Antibody variants against an Anaerobacillus DUF2524 protein

How does an antibody grip a mostly helical surface that mixes acidic side chains, neutral amides and hydrophobic patches? Polar groups give up water when they are covered, so a binder has to offer new partners while also matching their shape. Here the surface belongs to a DUF2524 domain-containing protein from Anaerobacillus, and the binder is an antibody Fv.

Target sequence: MATHEQVKEQLQQVGEILQLAEEQLNSAKQVQGGDDIKYDEAQLQLEQINNHIERLLMSATPEQRDQLFRARQQVNQMQNKMILGI

Starting design: VH: EVQLLESGGGLVQPGGSLRLSCAASGFTSYARYLSWVRQAPGKGLEWVSSIFGIGGTTYYADSVKGRFTISRDNSKNTLYLQMNSLRAEDTAVYYCARAYIDEESDGIYNLVWGQGTTVTVSS VL: QAVLTQPASLSASPGASASLTCTLRSGISVGFYYIYWYQQKPGSPPQYLLRYYSDSDKQQGSGVPSRFSGSKDASANAGILLISGLQSEDEADYYCMIIHGNLLVFGGGTKLTVL

In silico complex, binder last:
């Protein structure tokens, strides 16, 4: 069963990872390009946080589920952008 | 200008092995995401395996997990698929596909595909 | 249950329109995915047509005629490829694709027959 602290911590991590990923995506769009290692690391962090969200959703209350679902939407969109989009 | 060329296909008996190669040319940037996608005769496209990033994180379809190994050699601009314990249902045209960002157009964010190489698994 | 479902075949007359659907299974929502579309003619690899997320976030493939367009039907949980002004060269197999958890997921494909 997901606790309020677990969900709160997870949502904070999602925000931090999304910001990191967006920074790497934007850096990759510049003429000089970005740092490929940091880009790849950000993508792996998105994958890891998505897995944690999926696990929390299995035991989430209705209120927690809404928050985690929205977070997963943002993570999924950023994953798509970093794999095939710019 | 950019091209992907698969090779290594052929006729093989069930239980046998093949190694597919995909040579890339004309690309000026690092390949972030490389994939193998197959198509059985008269059937649709089926994703097989992908490799992501410099660290080489690998992903496999359940149908090939434990039998196929994806790898890359960045110095040769080549993607590989080692196929072991082949089964009749592995018979297909195997395409390699690579994520491509064309800096001149600032907008191609999709897969470039090769021509395919045919694998036939038959007694 | 397949992740993406496409009708196996569709027929339409030259000059008419064809609407090809790509339905996501229950539990995943079309609103959260880029829907990629590919055309494949016999003997050739697939060719990228377009992707669609929203009217403000979509892309036409290089050289793809404007008569090809993408959309979504939220009530049907489906991506849609619309081909207007059908021409004989539009006869082909059409595949949708999404990226789900860093994996490529293809629909089963639709064979479009013109005439």
């Amino acid at each position: 069963m997901a606790t309020h602290e677990q969900v709160k911590e997870q949502l904070q991590q999602v925000g931090e990872i999304l910001q990191l990923a967006e920074e790497q995506l934007n850096s990759a769009k510049q003429v000089q390009g970005g740092d490929d290692i940091k880009y790849d690391e950000a993508q792996l962090q998105l994958e890891q946080i998505n897995n944690h969200i999926e696990r929390l959703l299995m035991s989430a209350t209705p209120e927690q589920r809404d928050q985690l679902f929205r977070a997963r939407q943002q993570v999924n969109q950023m994953q798509n952008k970093m794999i095939l989009g710019i | 200008e950019v091209q992907l060329l698969e090779s290594g296909g052929g006729l093989v008996q069930p239980g046998g092995s093949l190694r597919l190669s995909c040579a890339a040319s004309g690309f000026t940037s690092y390949a972030r995401y490389l994939s193998w996608v197959r198509q059985a005769p008269g059937k649709g496209l089926e994703w097989v395996s992908s490799i992501f990033g410099i660290g080489g994180t690998t992903y496999y379809a359940d149908s090939v997990k434990g039998r196929f190994t994806i790898s890359r050699d960045n110095s040769k601009n080549t993607l590989y698929l080692q196929m072991n314990s082949l089964r009749a249902e592995d018979t297909a045209v195997y395409y390699c596909a690579r994520a491509y960002i064309d800096e001149e157009s600032d907008g191609i964010y999709n897969l470039v595909w090769g021509q395919g190489t045919t694998v036939t698994v038959s007694s | 249950q397949a992740v993406l479902t496409q009708p196996a075949s569709l027929s339409a007359s030259p000059g008419a329109s064809a609407s090809l659907t790509c339905t996501l299974r229950s539990g995943i929502s079309v609103g959260f995915y880029y829907i990629y579309w590919y055309q494949q003619k016999p003997g050739s690899p697939p060719q990228y047509l377009l992707r669609y997320y929203s009217d403000s976030d979509k892309q036409q493939g290089s050289g793809v005629p404007s008569r090809f367009s993408g959309s979504k039907d939220a009530s049907a949980n489906a991506g849609i490829l619309l081909i207007s002004g059908l021409q004989s060269e539009d006869e082909a197999d059409y595949y949708c694709m999404i990226i789900h958890g860093n994996l490529l997921v293809f629909g089963g494909g639709t064979k479009l027959t013109v005439l």

All structures and outcomes are computed rather than measured, and real binding may differ. Binder residues carry VH or VL and are numbered sequentially along each chain; unprefixed residues are the target's. Each candidate is compared with the incumbent, the best design so far.

1. Does VH R32Y damage the interface? Yes, binding is predicted to suffer. In the starting design, this CDR-H1 arginine forms salt bridges with the target's D36 and D40 and rests against Y39. With tyrosine, the antibody cannot be placed reliably, plausibly because a neutral ring cannot replace that charge pairing.

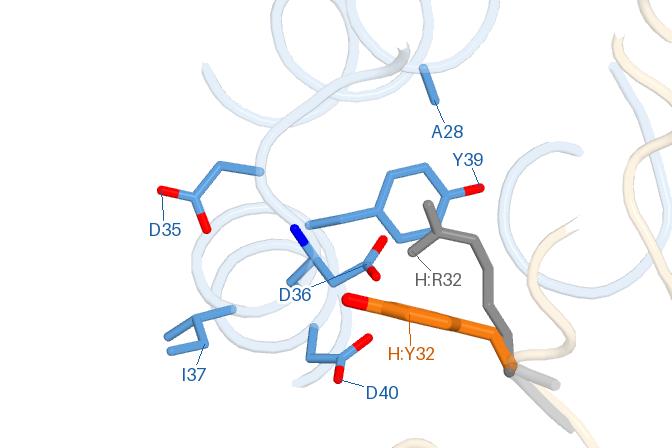
VH R32Y on the earlier pose near target D36, Y39 and D40, with the old side chain gray, the new one orange and target residues blue. Each close-up shows one of several predicted models, with close polar atoms joined by dashes; the text goes by what most predictions agree on, which may be fewer bonds.

2. If I introduce VH I54S + VL Y33Q, does binding go down? No, it is predicted to rise, and this becomes the incumbent. The CDR-H2 serine keeps isoleucine's contact with D36 and backbone hydrogen bond to D40, and adds a side-chain bond to D40. VL position 33 only grazes N76 either way. Elsewhere, hydrogen bonds form to N76 and N80, while VH R32 loses its bridge to D40. A hydroxyl plausibly suits this acidic patch, but neither mutation is tested alone.

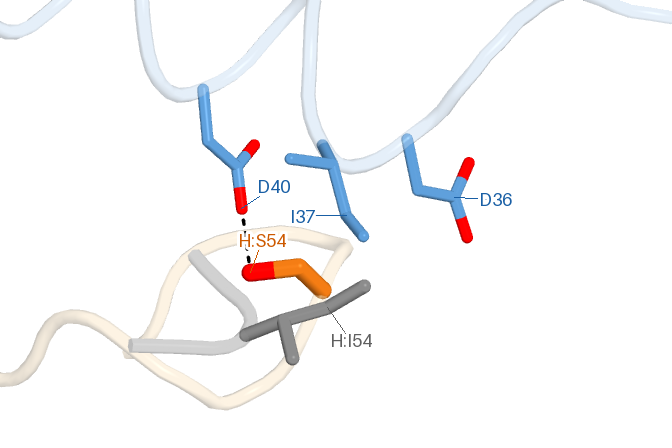
VH I54S beside target D36, I37 and D40.

3. If VH S54R were the only difference, would binding remain the same? Yes, it is expected to stay about level, so serine remains. Arginine keeps the backbone bond to D40 and trades serine's side-chain bond for a salt bridge with D36, apparently an even exchange.

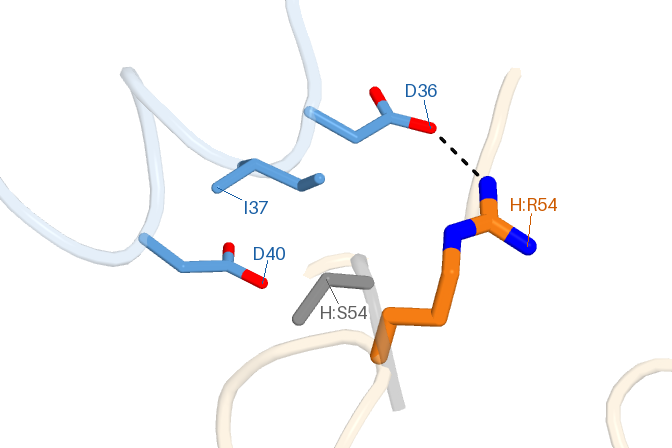
VH S54R beside target D36, I37 and D40.

4. What is the expected affinity change for VH R32A? A large decrease. Alanine removes the side chain that pairs with D36 and lies against Y39, and no dependable binding arrangement emerges. Since tyrosine also fares poorly, the position probably needs arginine's charge as well as its reach.

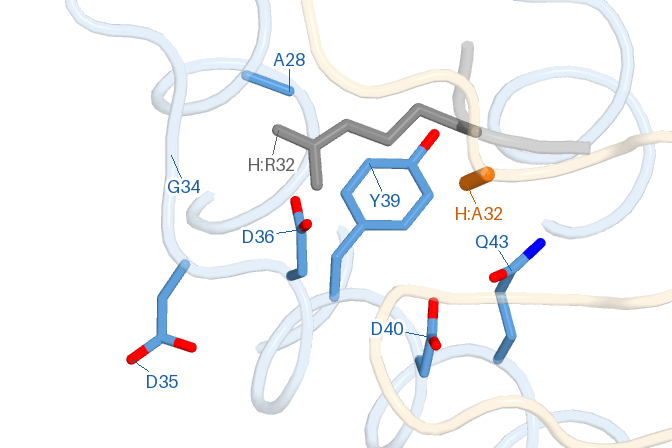
VH R32A on the earlier pose, near target D36, Y39 and D40.

5. Is the VH Y109F candidate a better binder than the incumbent? No, it is predicted to be far poorer. The CDR-H3 tyrosine lies against L84, G85 and I86, whereas phenylalanine leaves the complex uncertain. Only a hydroxyl is removed. VH Y109 hydrogen-bonds to the I86 backbone in the starting design, but the incumbent's contacts do not explain so large a loss.

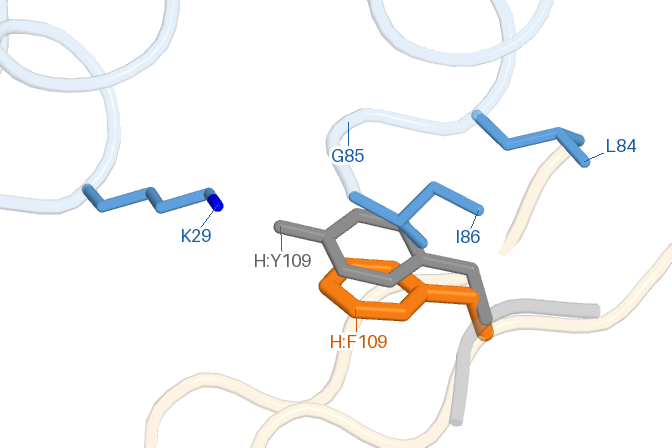
VH Y109F beside target L84, G85 and I86.

6. Would VL I99Y harm the interface? Yes, predicted binding suffers greatly. This CDR-L3 isoleucine nestles against N80, I83 and L84, and the tyrosine variant has no trustworthy placement. The long, rigid ring may not fit that space.

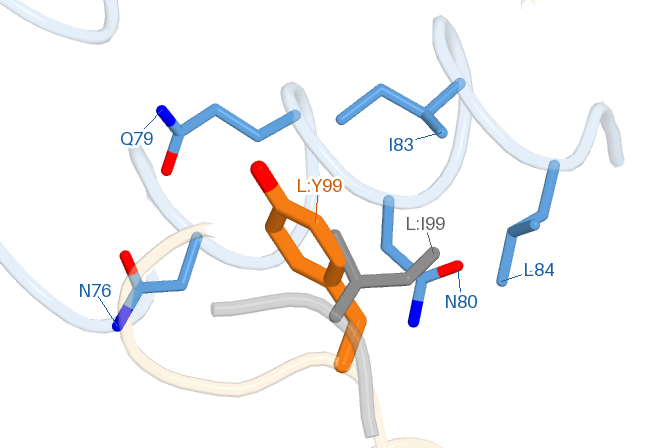
VL I99Y among target N80, I83 and L84.

7. If I make VH G53D, does binding drop? Yes, it drops in the prediction. The CDR-H2 glycine only brushes D40. Aspartate presses against D36 and brings negative charge near both acids, so repulsion is a likely cause. Other contacts rearrange, and VH Y59 loses its hydrogen bond to E47.

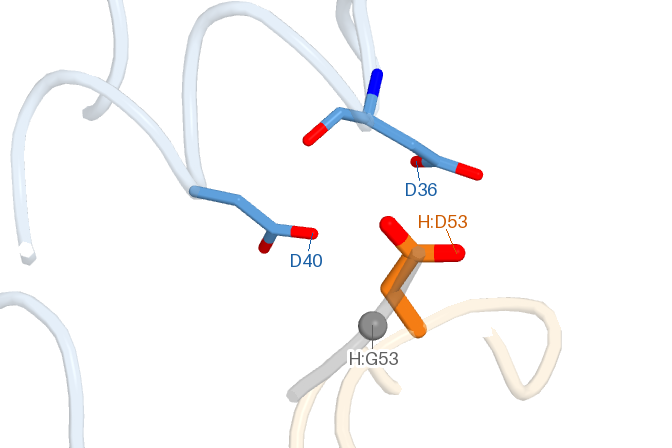
VH G53D beside target D36 and D40.

8. Would binding stay the same with VL R51F + VL N102W? No, it is expected to decrease. Framework position VL 51 touches I86 with either residue. In CDR-L3, tryptophan keeps asparagine's E47 bond and I83 contact and spreads across Q43, L46 and Q79. However, VH F52 loses contact with D40, and VL F32 loses its backbone bond to N76. Added bulk may disturb neighbouring loops, though either mutation could be responsible.

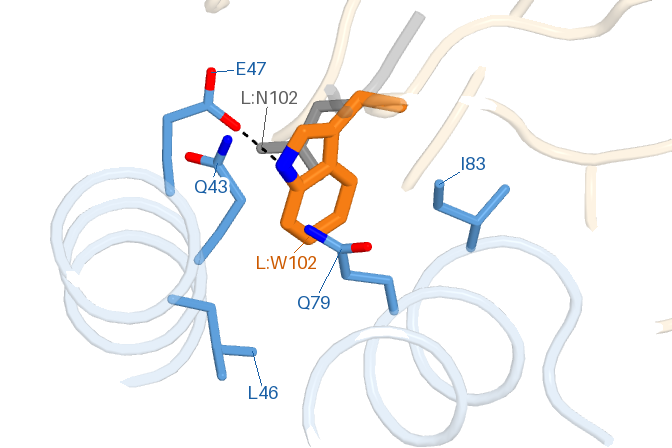
VL N102W among target Q43, L46, E47, Q79 and I83.

9. What affinity change is expected for VH F52Y + VH A99R? A large decrease. The CDR-H2 tyrosine gains a hydrogen bond to D40 and touches I83, but gives up phenylalanine's contact with L44. The CDR-H3 arginine keeps alanine's L84 contact and bonds to the I83 backbone. Contacts with D36, Q73 and Q77 disappear elsewhere, suggesting that the pair gains local bonds at the expense of overall fit.

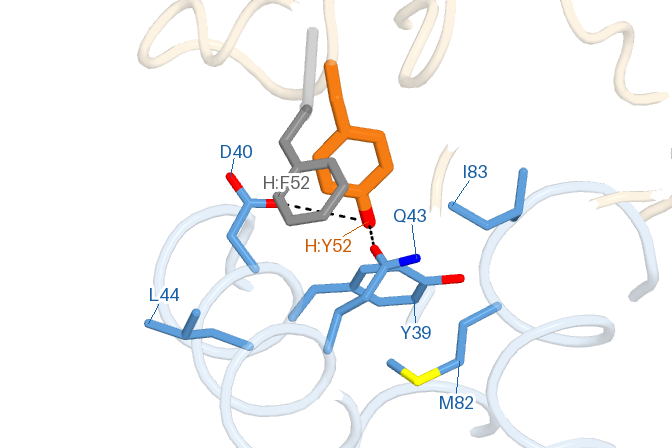
VH F52Y near target D40, Q43, L44 and I83.

10. Does VL G101L make a better binder than the incumbent? No, a poorer one is predicted. The CDR-L3 glycine skims E47, while leucine only brushes N50 and Q79. The antibody shifts, and VH S54 loses contact with D36. A hydrocarbon side chain probably has little to offer these polar neighbours.

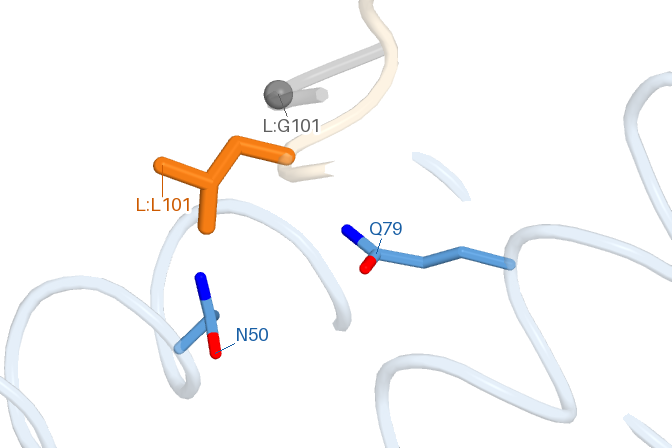
VL G101L near target N50 and Q79.

11. Does VL F32I damage the interface? No, it is predicted to benefit binding and is carried forward. In CDR-L1, phenylalanine contacts Q73 and makes a backbone bond to N76. Isoleucine gives up that bond but lies against F69, R72 and Q73, and the VH G53 backbone gains a bond to D40. The branched side chain may fit the helix surface more closely.

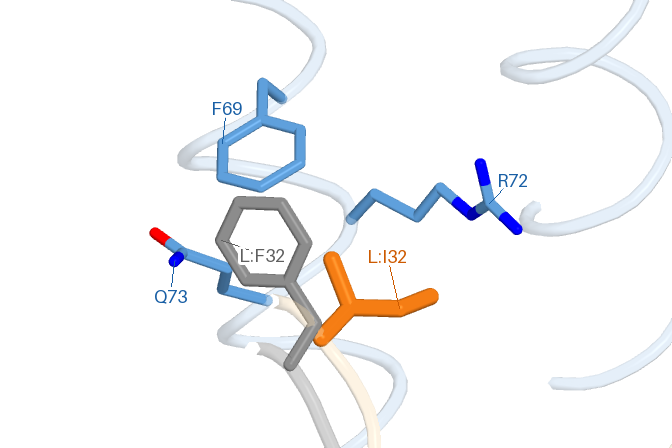
VL F32I beside target F69, R72 and Q73.

12. If I introduce VL I99A, does binding go down? Yes, modelled binding falls sharply. Isoleucine's packing against N80, I83 and L84 dwindles to glancing contact with N80 and L84, and CDR-H2 contacts rearrange. With tyrosine also disfavored, the site seems to need a hydrophobic side chain of intermediate size.

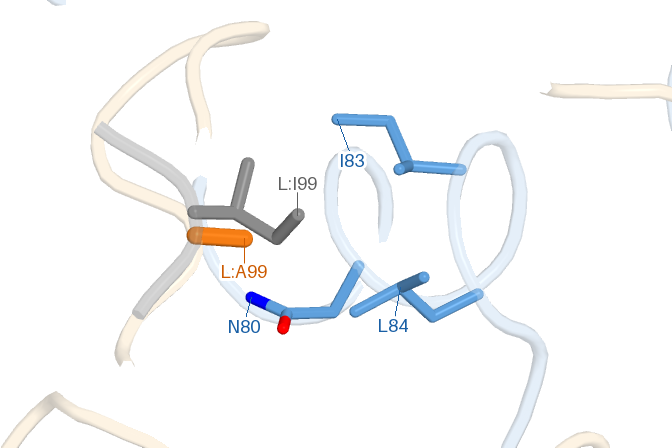
VL I99A among target N80, I83 and L84.

13. With VL G101N as the only change, would binding remain the same? No, it is predicted to increase, giving a new incumbent. Where glycine hardly reaches E47, asparagine rests against E47 and N50 and hydrogen-bonds to N50, N51 and Q79. Leucine is similar in size, so the amide's ability to donate and accept hydrogen bonds probably makes the difference.

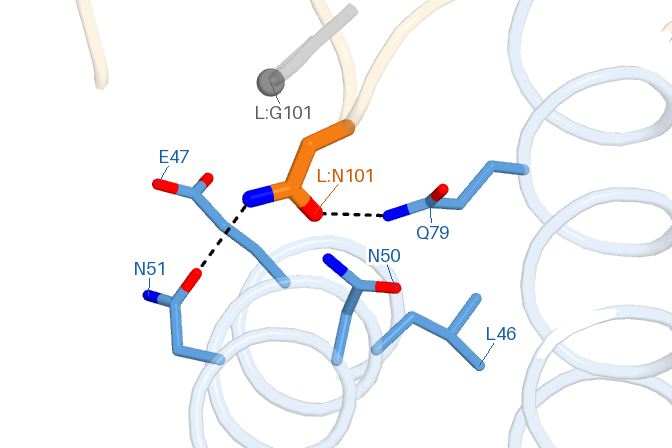
VL G101N among target E47, N50, N51 and Q79.

14. What is the expected affinity change for VH R32Y + VH F52Y + VH S54G? A large decrease. The original residues together engage D36, Y39, D40, Q43 and L44, but none of their replacements holds a consistent contact. The antibody moves, and VL N101 loses its packing. Removing arginine probably contributes, as it hurts on its own, but each mutation's share is unknown.

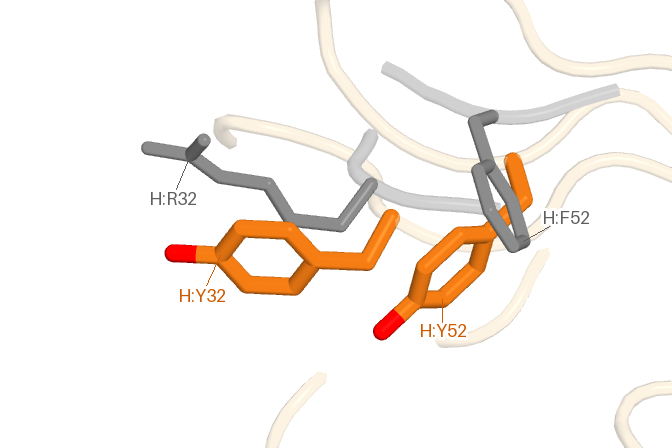
VH R32Y and VH F52Y, with the old binder laid onto the new pose and no target residue near enough to draw.

15. Is VH A99P + VL Q33Y + VL H100D better than the incumbent? Yes, it is the better predicted binder, and all three mutations are kept. Proline preserves alanine's contact with L84. The restored tyrosine lies against N76, which glutamine only grazed, and hydrogen-bonds to R72. Aspartate replaces a histidine with no stable contact and forms a salt bridge with R72, despite sitting near the acidic E54. Engaging R72 may explain the gain, though no mutation is isolated.

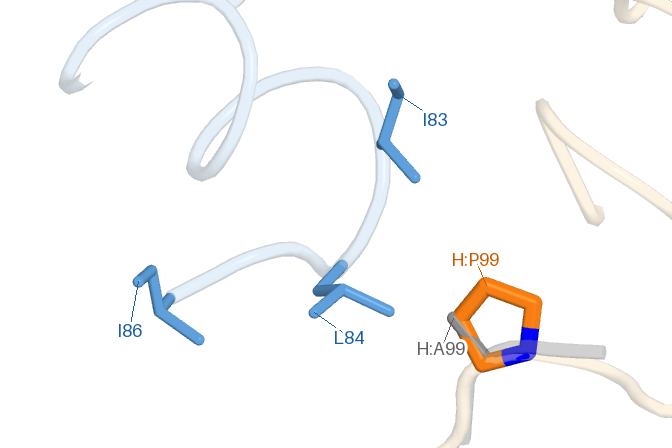
VH A99P beside target I83, L84 and I86.

16. Would VH Y30H harm the interface? No, predicted binding holds about steady, and the incumbent stays. Both CDR-H1 side chains touch and hydrogen-bond to D36, so either polar ring appears to serve.

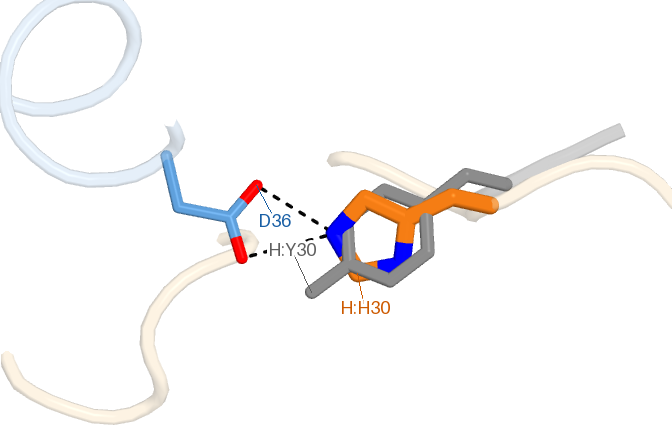
VH Y30H beside target D36.

17. If I introduce VH F52L + VL S29Y, does binding fall? No, it is expected to stay about the same, and neither mutation is kept. Leucine retains contact with D40 and Q43 but loses L44, while the CDR-L1 tyrosine meets F69 as serine does. Both changes may be neutral, or their effects may cancel.

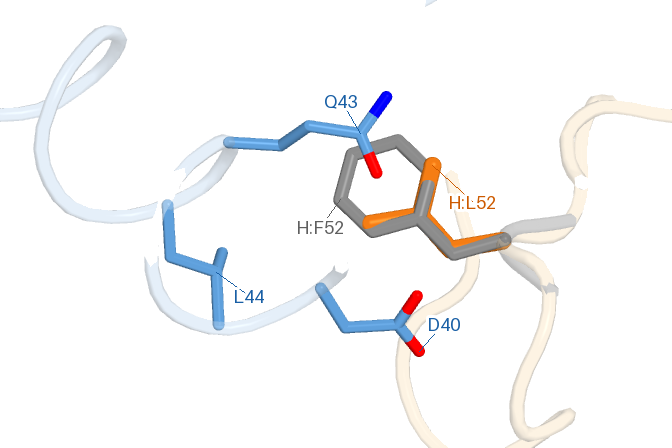
VH F52L beside target D40, Q43 and L44.

The best design overall is candidate 15, predicted to bind far better than the start. It carries VH I54S + VH A99P + VL F32I + VL H100D + VL G101N.

Final design: VH: EVQLLESGGGLVQPGGSLRLSCAASGFTSYARYLSWVRQAPGKGLEWVSSIFGSGGTTYYADSVKGRFTISRDNSKNTLYLQMNSLRAEDTAVYYCARPYIDEESDGIYNLVWGQGTTVTVSS VL: QAVLTQPASLSASPGASASLTCTLRSGISVGIYYIYWYQQKPGSPPQYLLRYYSDSDKQQGSGVPSRFSGSKDASANAGILLISGLQSEDEADYYCMIIDNNLLVFGGGTKLTVL

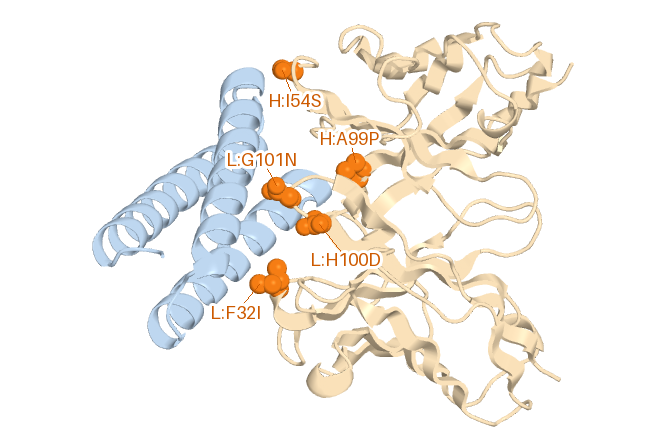
The final complex, with the target pale blue, the binder pale orange and side chains that differ from the start as orange spheres.

So what does this target want from a binder? At the acidic D36 and D40, the predictions favor arginine at VH 32, glycine over aspartate at VH 53, and hydrogen-bond donors at VH 30 and VH 54. Around I83 and L84, they favor a medium-sized hydrophobic side chain, isoleucine, at VL 99. They also favor keeping VH Y109, although its role in the final interface is unclear. Isoleucine at VL 32 suits the surface around F69 and Q73, and asparagine at VL 101 suits the amides of N50, N51 and Q79. VL Y33 and VL D100 give R72 polar partners, though they are supported only as a group with VH P99.

The predictions argue against removing the charge at VH 32, adding an acid beside D36 and D40, greatly enlarging or shrinking VL I99, and putting a hydrophobic side chain at VL 101. Bulky replacements that add local contacts can still lower predicted binding when the rest of the interface loses its fit.